# Reshaping a nanobody against a Mesorhizobium DNA ligase

The starting design is a nanobody that sits against a helix of an ATP-dependent DNA ligase from an unclassified Mesorhizobium. The target sequence may cover just one domain of the enzyme.

Target: MDIIGVLREAGKPPMVLMADKGRYMGGAFVTFKADKRQALWDRVQGKVGAPPPKGMAKQKAEWLKPGLVGRVKFLKGEETLRHASLKDFREK

Starting design: QLQLVESGGGLVQAGGSMRLSCAASRNIDDYSMGWHRQAPGKQRELVAKIRGGRTSYADSVKGRFTISRDNTKNTVYLQMNSLKVEDTAVYYCAALDYDIFILYWGQGTQVTVSS

Numbering runs sequentially along each chain, with no antibody scheme. The binder's CDR3 loop lays L96, Y98, D99 and F101 against the target's helical stretch from R37 to G46. S32 in CDR1 and K49 and R51 in CDR2 add polar contacts, while framework residues reach the neighboring target loops.

The structures and binding effects described here may look convincing, but all are computed rather than measured. Each design makes one swap in the baseline, the best design so far.

## F101I: can isoleucine stand in for the ring?

F101I is predicted to weaken binding greatly. In the baseline, the binder's F101 rests against target V6, W41, V44 and E62, a mostly hydrophobic patch. With isoleucine, the nanobody has no reliable placement on the target. A side chain that branches next to the backbone may fit poorly here, though there are no new contacts to check that against.

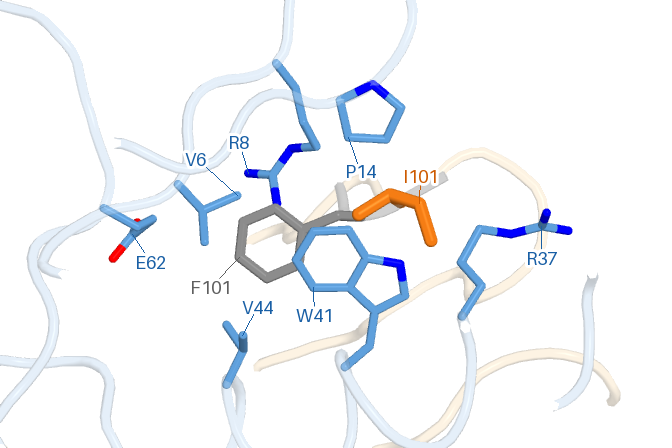
F101I, with the old side chain in gray, the new one in orange and target residues, including V6, W41, V44 and E62, in blue. In every panel, a dashed line is a polar contact in that particular model; some don't hold up in repeat predictions, and the text doesn't count them.

## S32P: what does proline do in CDR1?

Predicted affinity falls with S32P. Serine hydrogen-bonds to target Q45, whereas proline has no hydroxyl and finds no lasting contact. The binder's K49 also loses its salt bridge and hydrogen bond to target D42, suggesting that the disturbance spreads beyond CDR1.

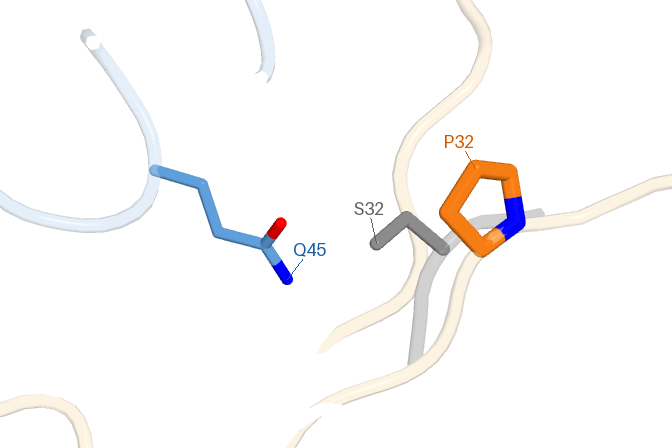
S32P beside target Q45.

## I100T: what if this position turns polar?

I100T is predicted to be harmless, but brings no gain and is not kept. Both isoleucine and threonine hydrogen-bond to target R8 through their backbone, which may be why the side chain matters little. The binder's K49 stops touching target Q45 at no evident cost.

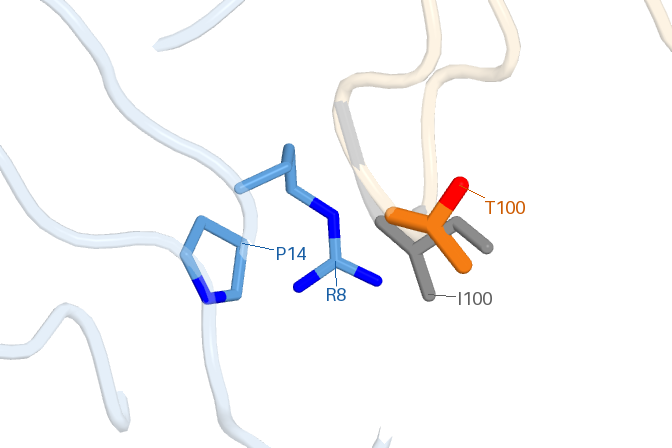
I100T with target R8 and P14.

## F101H: will a different ring do?

F101H is predicted to be very harmful. Histidine is aromatic, but smaller and more polar than the phenylalanine that lies against target V6, W41, V44 and E62. No dependable bound arrangement emerges. One possible reason is the cost of burying polar ring nitrogens against a greasy surface.

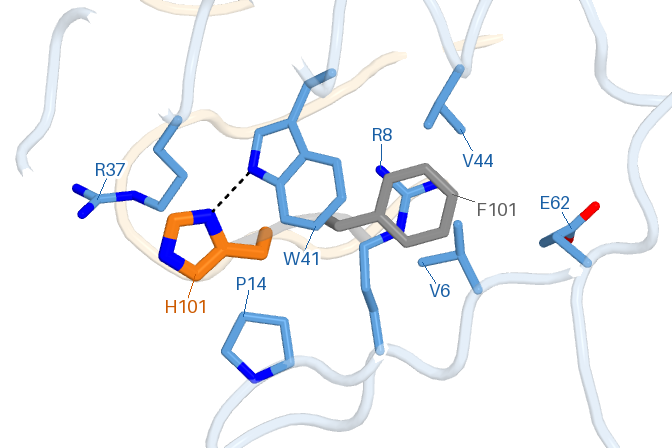
F101H among target residues including V6, W41, V44 and E62.

## Y98H: how does histidine compare with tyrosine?

Y98H leaves predicted affinity about where it was. Tyrosine leans on target Q38 and D42 and hydrogen-bonds to D42. Histidine preserves all this, adding contact with target W41 and a hydrogen bond to the D42 backbone. The extra contacts bring no clear benefit, so tyrosine stays.

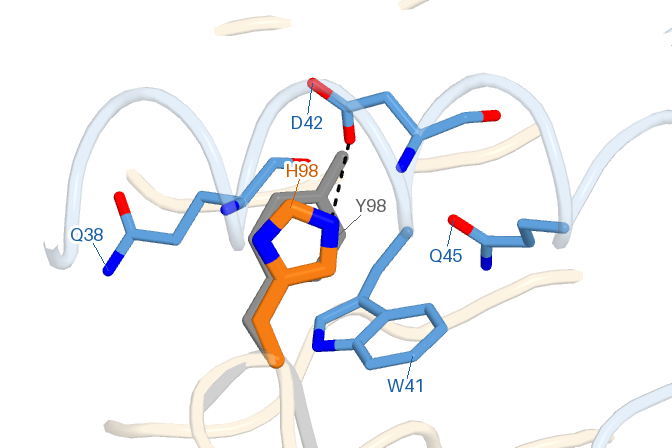
Y98H alongside target Q38, W41, D42 and Q45.

## F101L: does leucine suit the hydrophobic patch?

F101L is predicted to weaken binding. Leucine keeps target W41 and reaches P14, but gives up V6, V44 and E62. The binder's K49 also loses its hydrogen bond to the backbone of target D42. Being hydrophobic is apparently not enough to reproduce phenylalanine's fit.

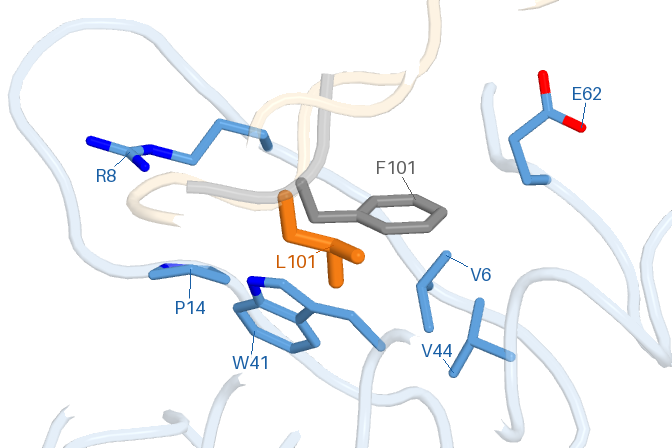
F101L with target V6, P14, W41 and their neighbors.

## L96E: is there room for a charge?

With L96E, predicted affinity falls sharply. Leucine nestles against target W41 and Q45, while the glutamate design cannot be placed with confidence. A likely explanation is that a carboxylate would have to shed water here, with neither target residue offering a positive charge in return.

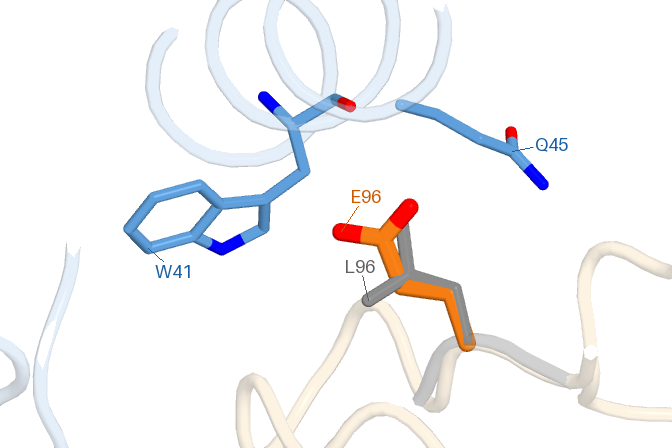
L96E overlaid on the baseline's pose, with target W41 and Q45.

## K49Q: what happens when this lysine goes neutral?

K49Q is predicted to be harmful. Lysine forms a salt bridge with target D42, hydrogen-bonds to its backbone and touches Q45. Glutamine manages only a hydrogen bond to D42. The loss suggests that this acidic spot on the helix prefers a positively charged partner.

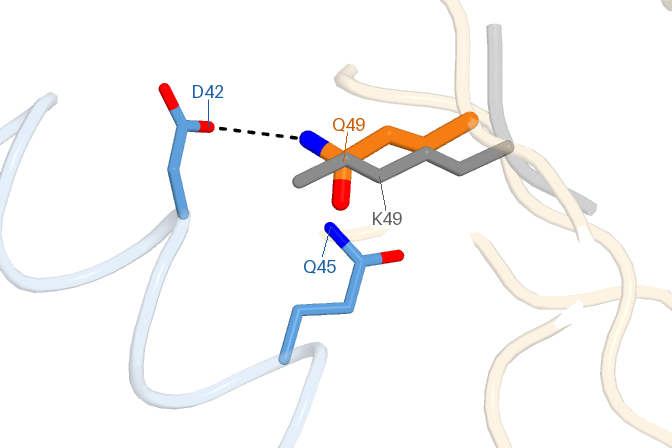
K49Q facing target D42 and Q45.

## Y98M: can a flexible chain replace tyrosine?

Y98M is predicted to strengthen binding, and it enters the baseline. Methionine keeps the packing against target Q38 and D42 and drops the hydrogen bond to D42. It also settles against target W41, with a hydrogen bond from its own backbone.

Histidine reaches W41 too, so that contact alone cannot explain the gain. A flexible, nonpolar chain may simply fit this part of the helix more comfortably than either ring.

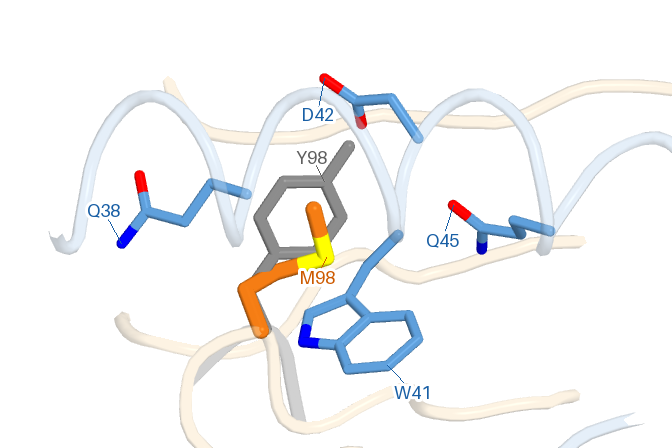
Y98M with target Q38, W41, D42 and Q45.

## I100E: what does an acid do beside target R8?

I100E is predicted to be neutral and is not carried forward. Glutamate retains the backbone hydrogen bond to target R8 and adds a salt bridge, while the binder's L96 loses contact with target W41. These changes may cancel, or the salt bridge may be worth little in competition with water.

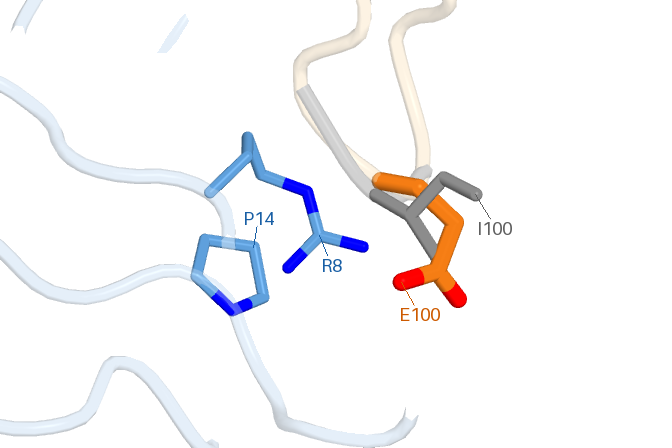
I100E near target R8 and P14.

## F101L: how does leucine fare alongside M98?

On this baseline, F101L is predicted to weaken binding severely. Phenylalanine now touches target V6, P14, W41, V44 and E62, and leucine lets go of V44 and E62. The salt bridge from binder D99 to target R37 also disappears, as do hydrogen bonds from CDR2. Leucine may be shifting how the wider interface sits.

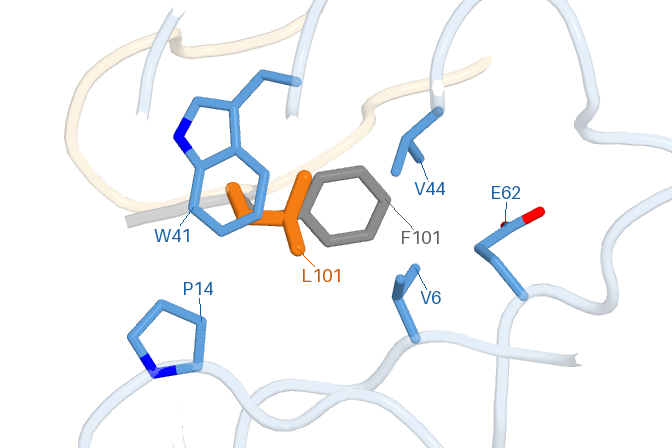
F101L with target V6, P14, W41, V44 and E62.

## M98E: can glutamate take methionine's place?

Predicted affinity falls steeply with M98E. Glutamate keeps the packing against target Q38 and W41 and the backbone hydrogen bond to W41. However, where methionine rests on target D42, glutamate brings one negative charge close to another. Repulsion is a plausible cause, consistent with tyrosine, histidine and methionine all faring better.

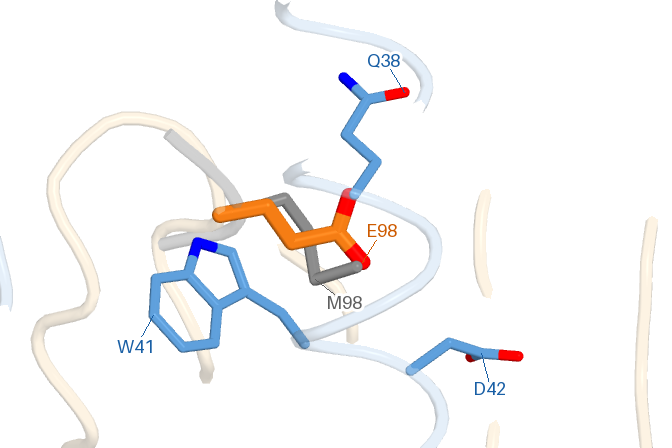
M98E beside target Q38, W41 and D42.

## D97L: does a residue at the fringe matter?

D97L is predicted to be harmful. Aspartate only grazes target W41, and leucine makes no consistent contact, so direct interactions do not explain the result. Elsewhere, binder L96 slips off target W41, and binder S32 loses its backbone hydrogen bond to target Q45. The aspartate may help hold CDR3 in shape.

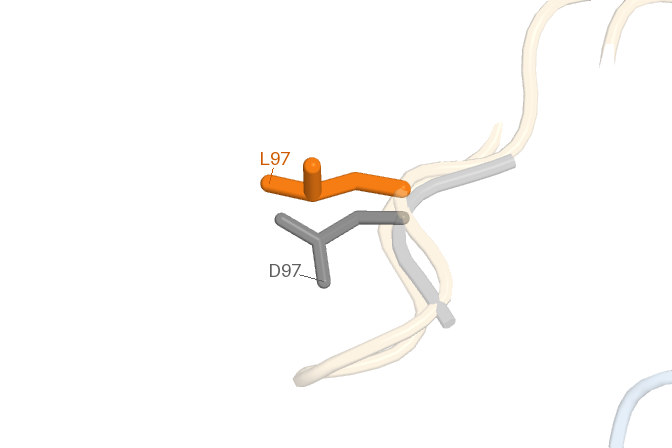
D97L, with no target residue near enough to draw.

## S32P: how does proline fare alongside M98?

Here S32P is predicted to weaken binding greatly. In this baseline, serine hydrogen-bonds to target Q45 through both its side chain and its backbone. Proline lacks both the hydroxyl and the backbone NH, which may be why the design finds no convincing position on the target.

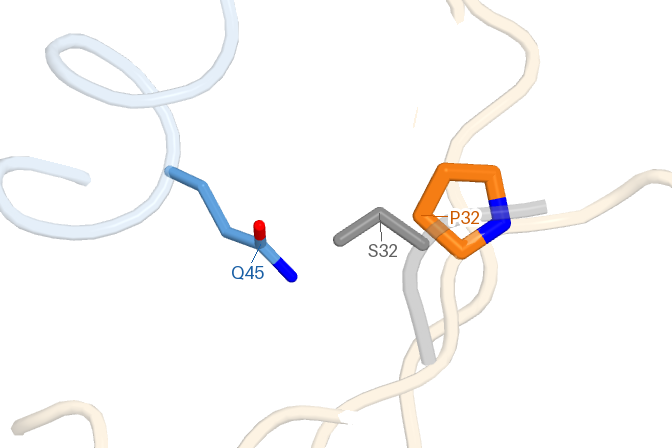
S32P and target Q45.

## L96F: what does a larger hydrophobic residue do?

Predicted affinity falls with L96F. Phenylalanine keeps leucine's contacts with target W41 and Q45 and extends to V48, but binder S32 loses its backbone hydrogen bond to Q45. The ring may crowd that neighborhood. Together with L96E, this points to a preference for a nonpolar side chain of moderate size.

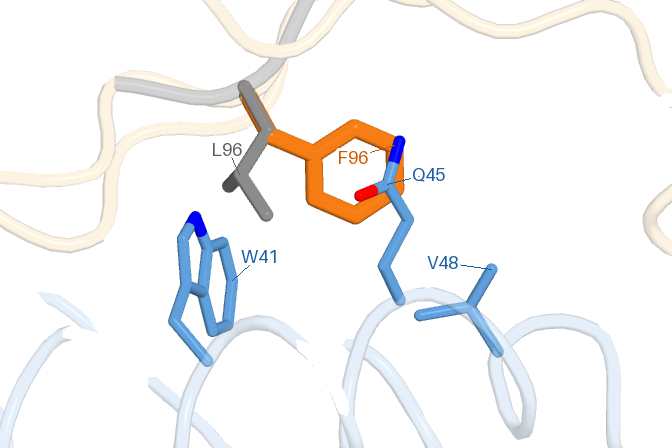
L96F with target W41, Q45 and V48.

## F101G: what if the side chain goes altogether?

F101G is predicted to be helpful, and joins Y98M in the baseline. Glycine only brushes target V6 and W41, giving up the ring's broad contact. Around it, binder D99 gains a backbone hydrogen bond to target W41, and binder I100 and I102 settle against target R8. In exchange, I100 loses its backbone hydrogen bond to R8, and binder M98 leaves target D42.

Since isoleucine, histidine and leucine all do worse than phenylalanine, smaller is not simply better. Glycine's unusual backbone freedom may let the loop adopt an arrangement that the others cannot.

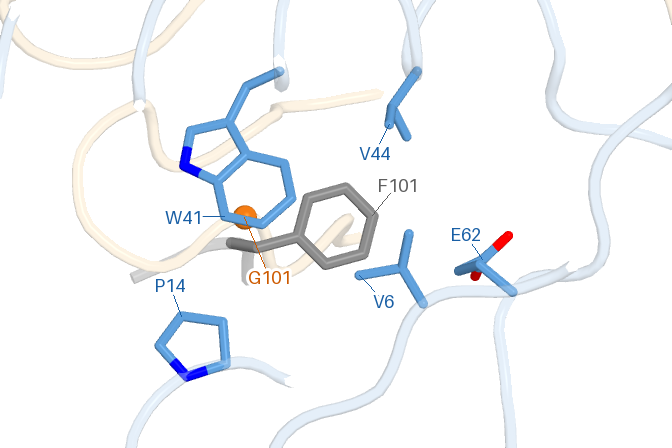
F101G with target V6, P14, W41, V44 and E62.

## D29I: does a hydrophobic swap in CDR1 register?

D29I is predicted to leave binding essentially unchanged, so it is not kept. Neither aspartate nor isoleucine holds a contact with the target, which probably explains why such different chemistry has so little effect.

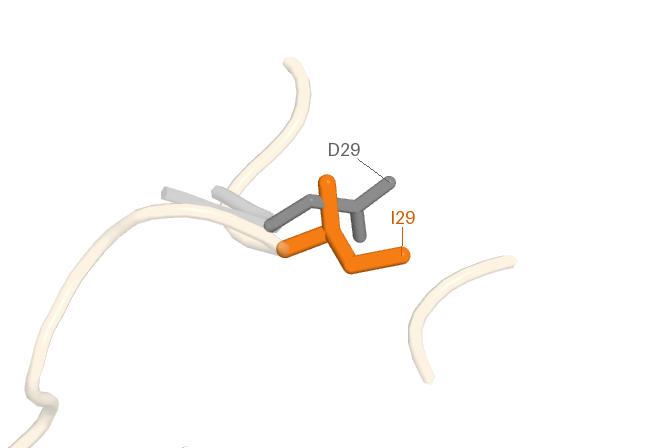
D29I, with no target residue within drawing range.

## L103F: how does a ring fit farther along CDR3?

Predicted affinity rises with L103F, and the swap is kept. Leucine touches target V48 and E62, and phenylalanine holds both while reaching V44 and Q45. The binder's F101 covered V44 before it became glycine, so the new ring may be using vacated space. That link is untested, as L103F is tried only with G101 present.

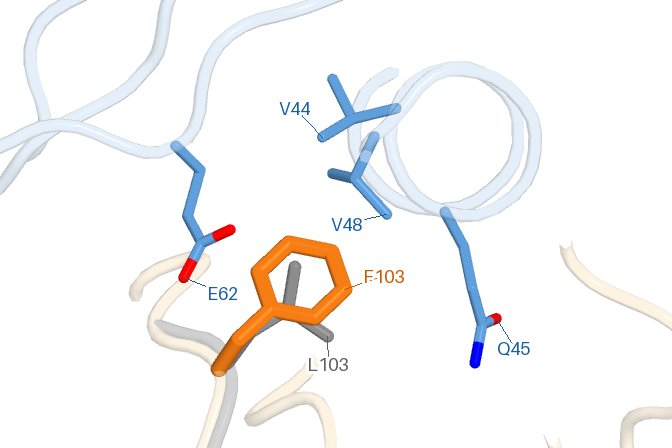
L103F among target V44, Q45, V48 and E62.

## Y98M, F101G and L103F together

The best design overall carries these three CDR3 swaps. It is predicted to bind much more strongly than the starting design, and its interface is modelled with confidence.

Final design: QLQLVESGGGLVQAGGSMRLSCAASRNIDDYSMGWHRQAPGKQRELVAKIRGGRTSYADSVKGRFTISRDNTKNTVYLQMNSLKVEDTAVYYCAALDMDIGIFYWGQGTQVTVSS

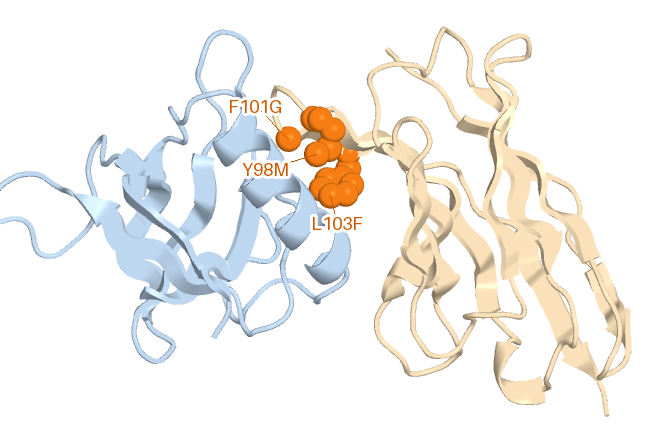
The whole final complex, with the target in pale blue, the binder in pale orange and the Y98M, F101G and L103F sites as orange spheres.

## What this target wants from a binder

The predictions favor nonpolar packing along the target helix: leucine at binder position 96 against W41 and Q45, methionine at 98 against Q38 and W41, and phenylalanine at 103 across V44, Q45, V48 and E62. At binder position 101 they favor glycine, followed by phenylalanine, and with glycine the flanking isoleucines rest on target R8.

They also favor keeping the polar anchors, serine at binder position 32 for target Q45 and a positive charge at 49 for target D42. In the final model, binder R51 pairs with D42 as well and binder D99 with target R37, although neither is tested by a swap.

The choices to avoid in the binder, by these predictions, are glutamate at 96 or 98, phenylalanine at 96, proline at 32, glutamine at 49, leucine at 97, and isoleucine, leucine or histidine at 101. Positions 29 and 100 tolerate the swaps tried, but offer no predicted gain.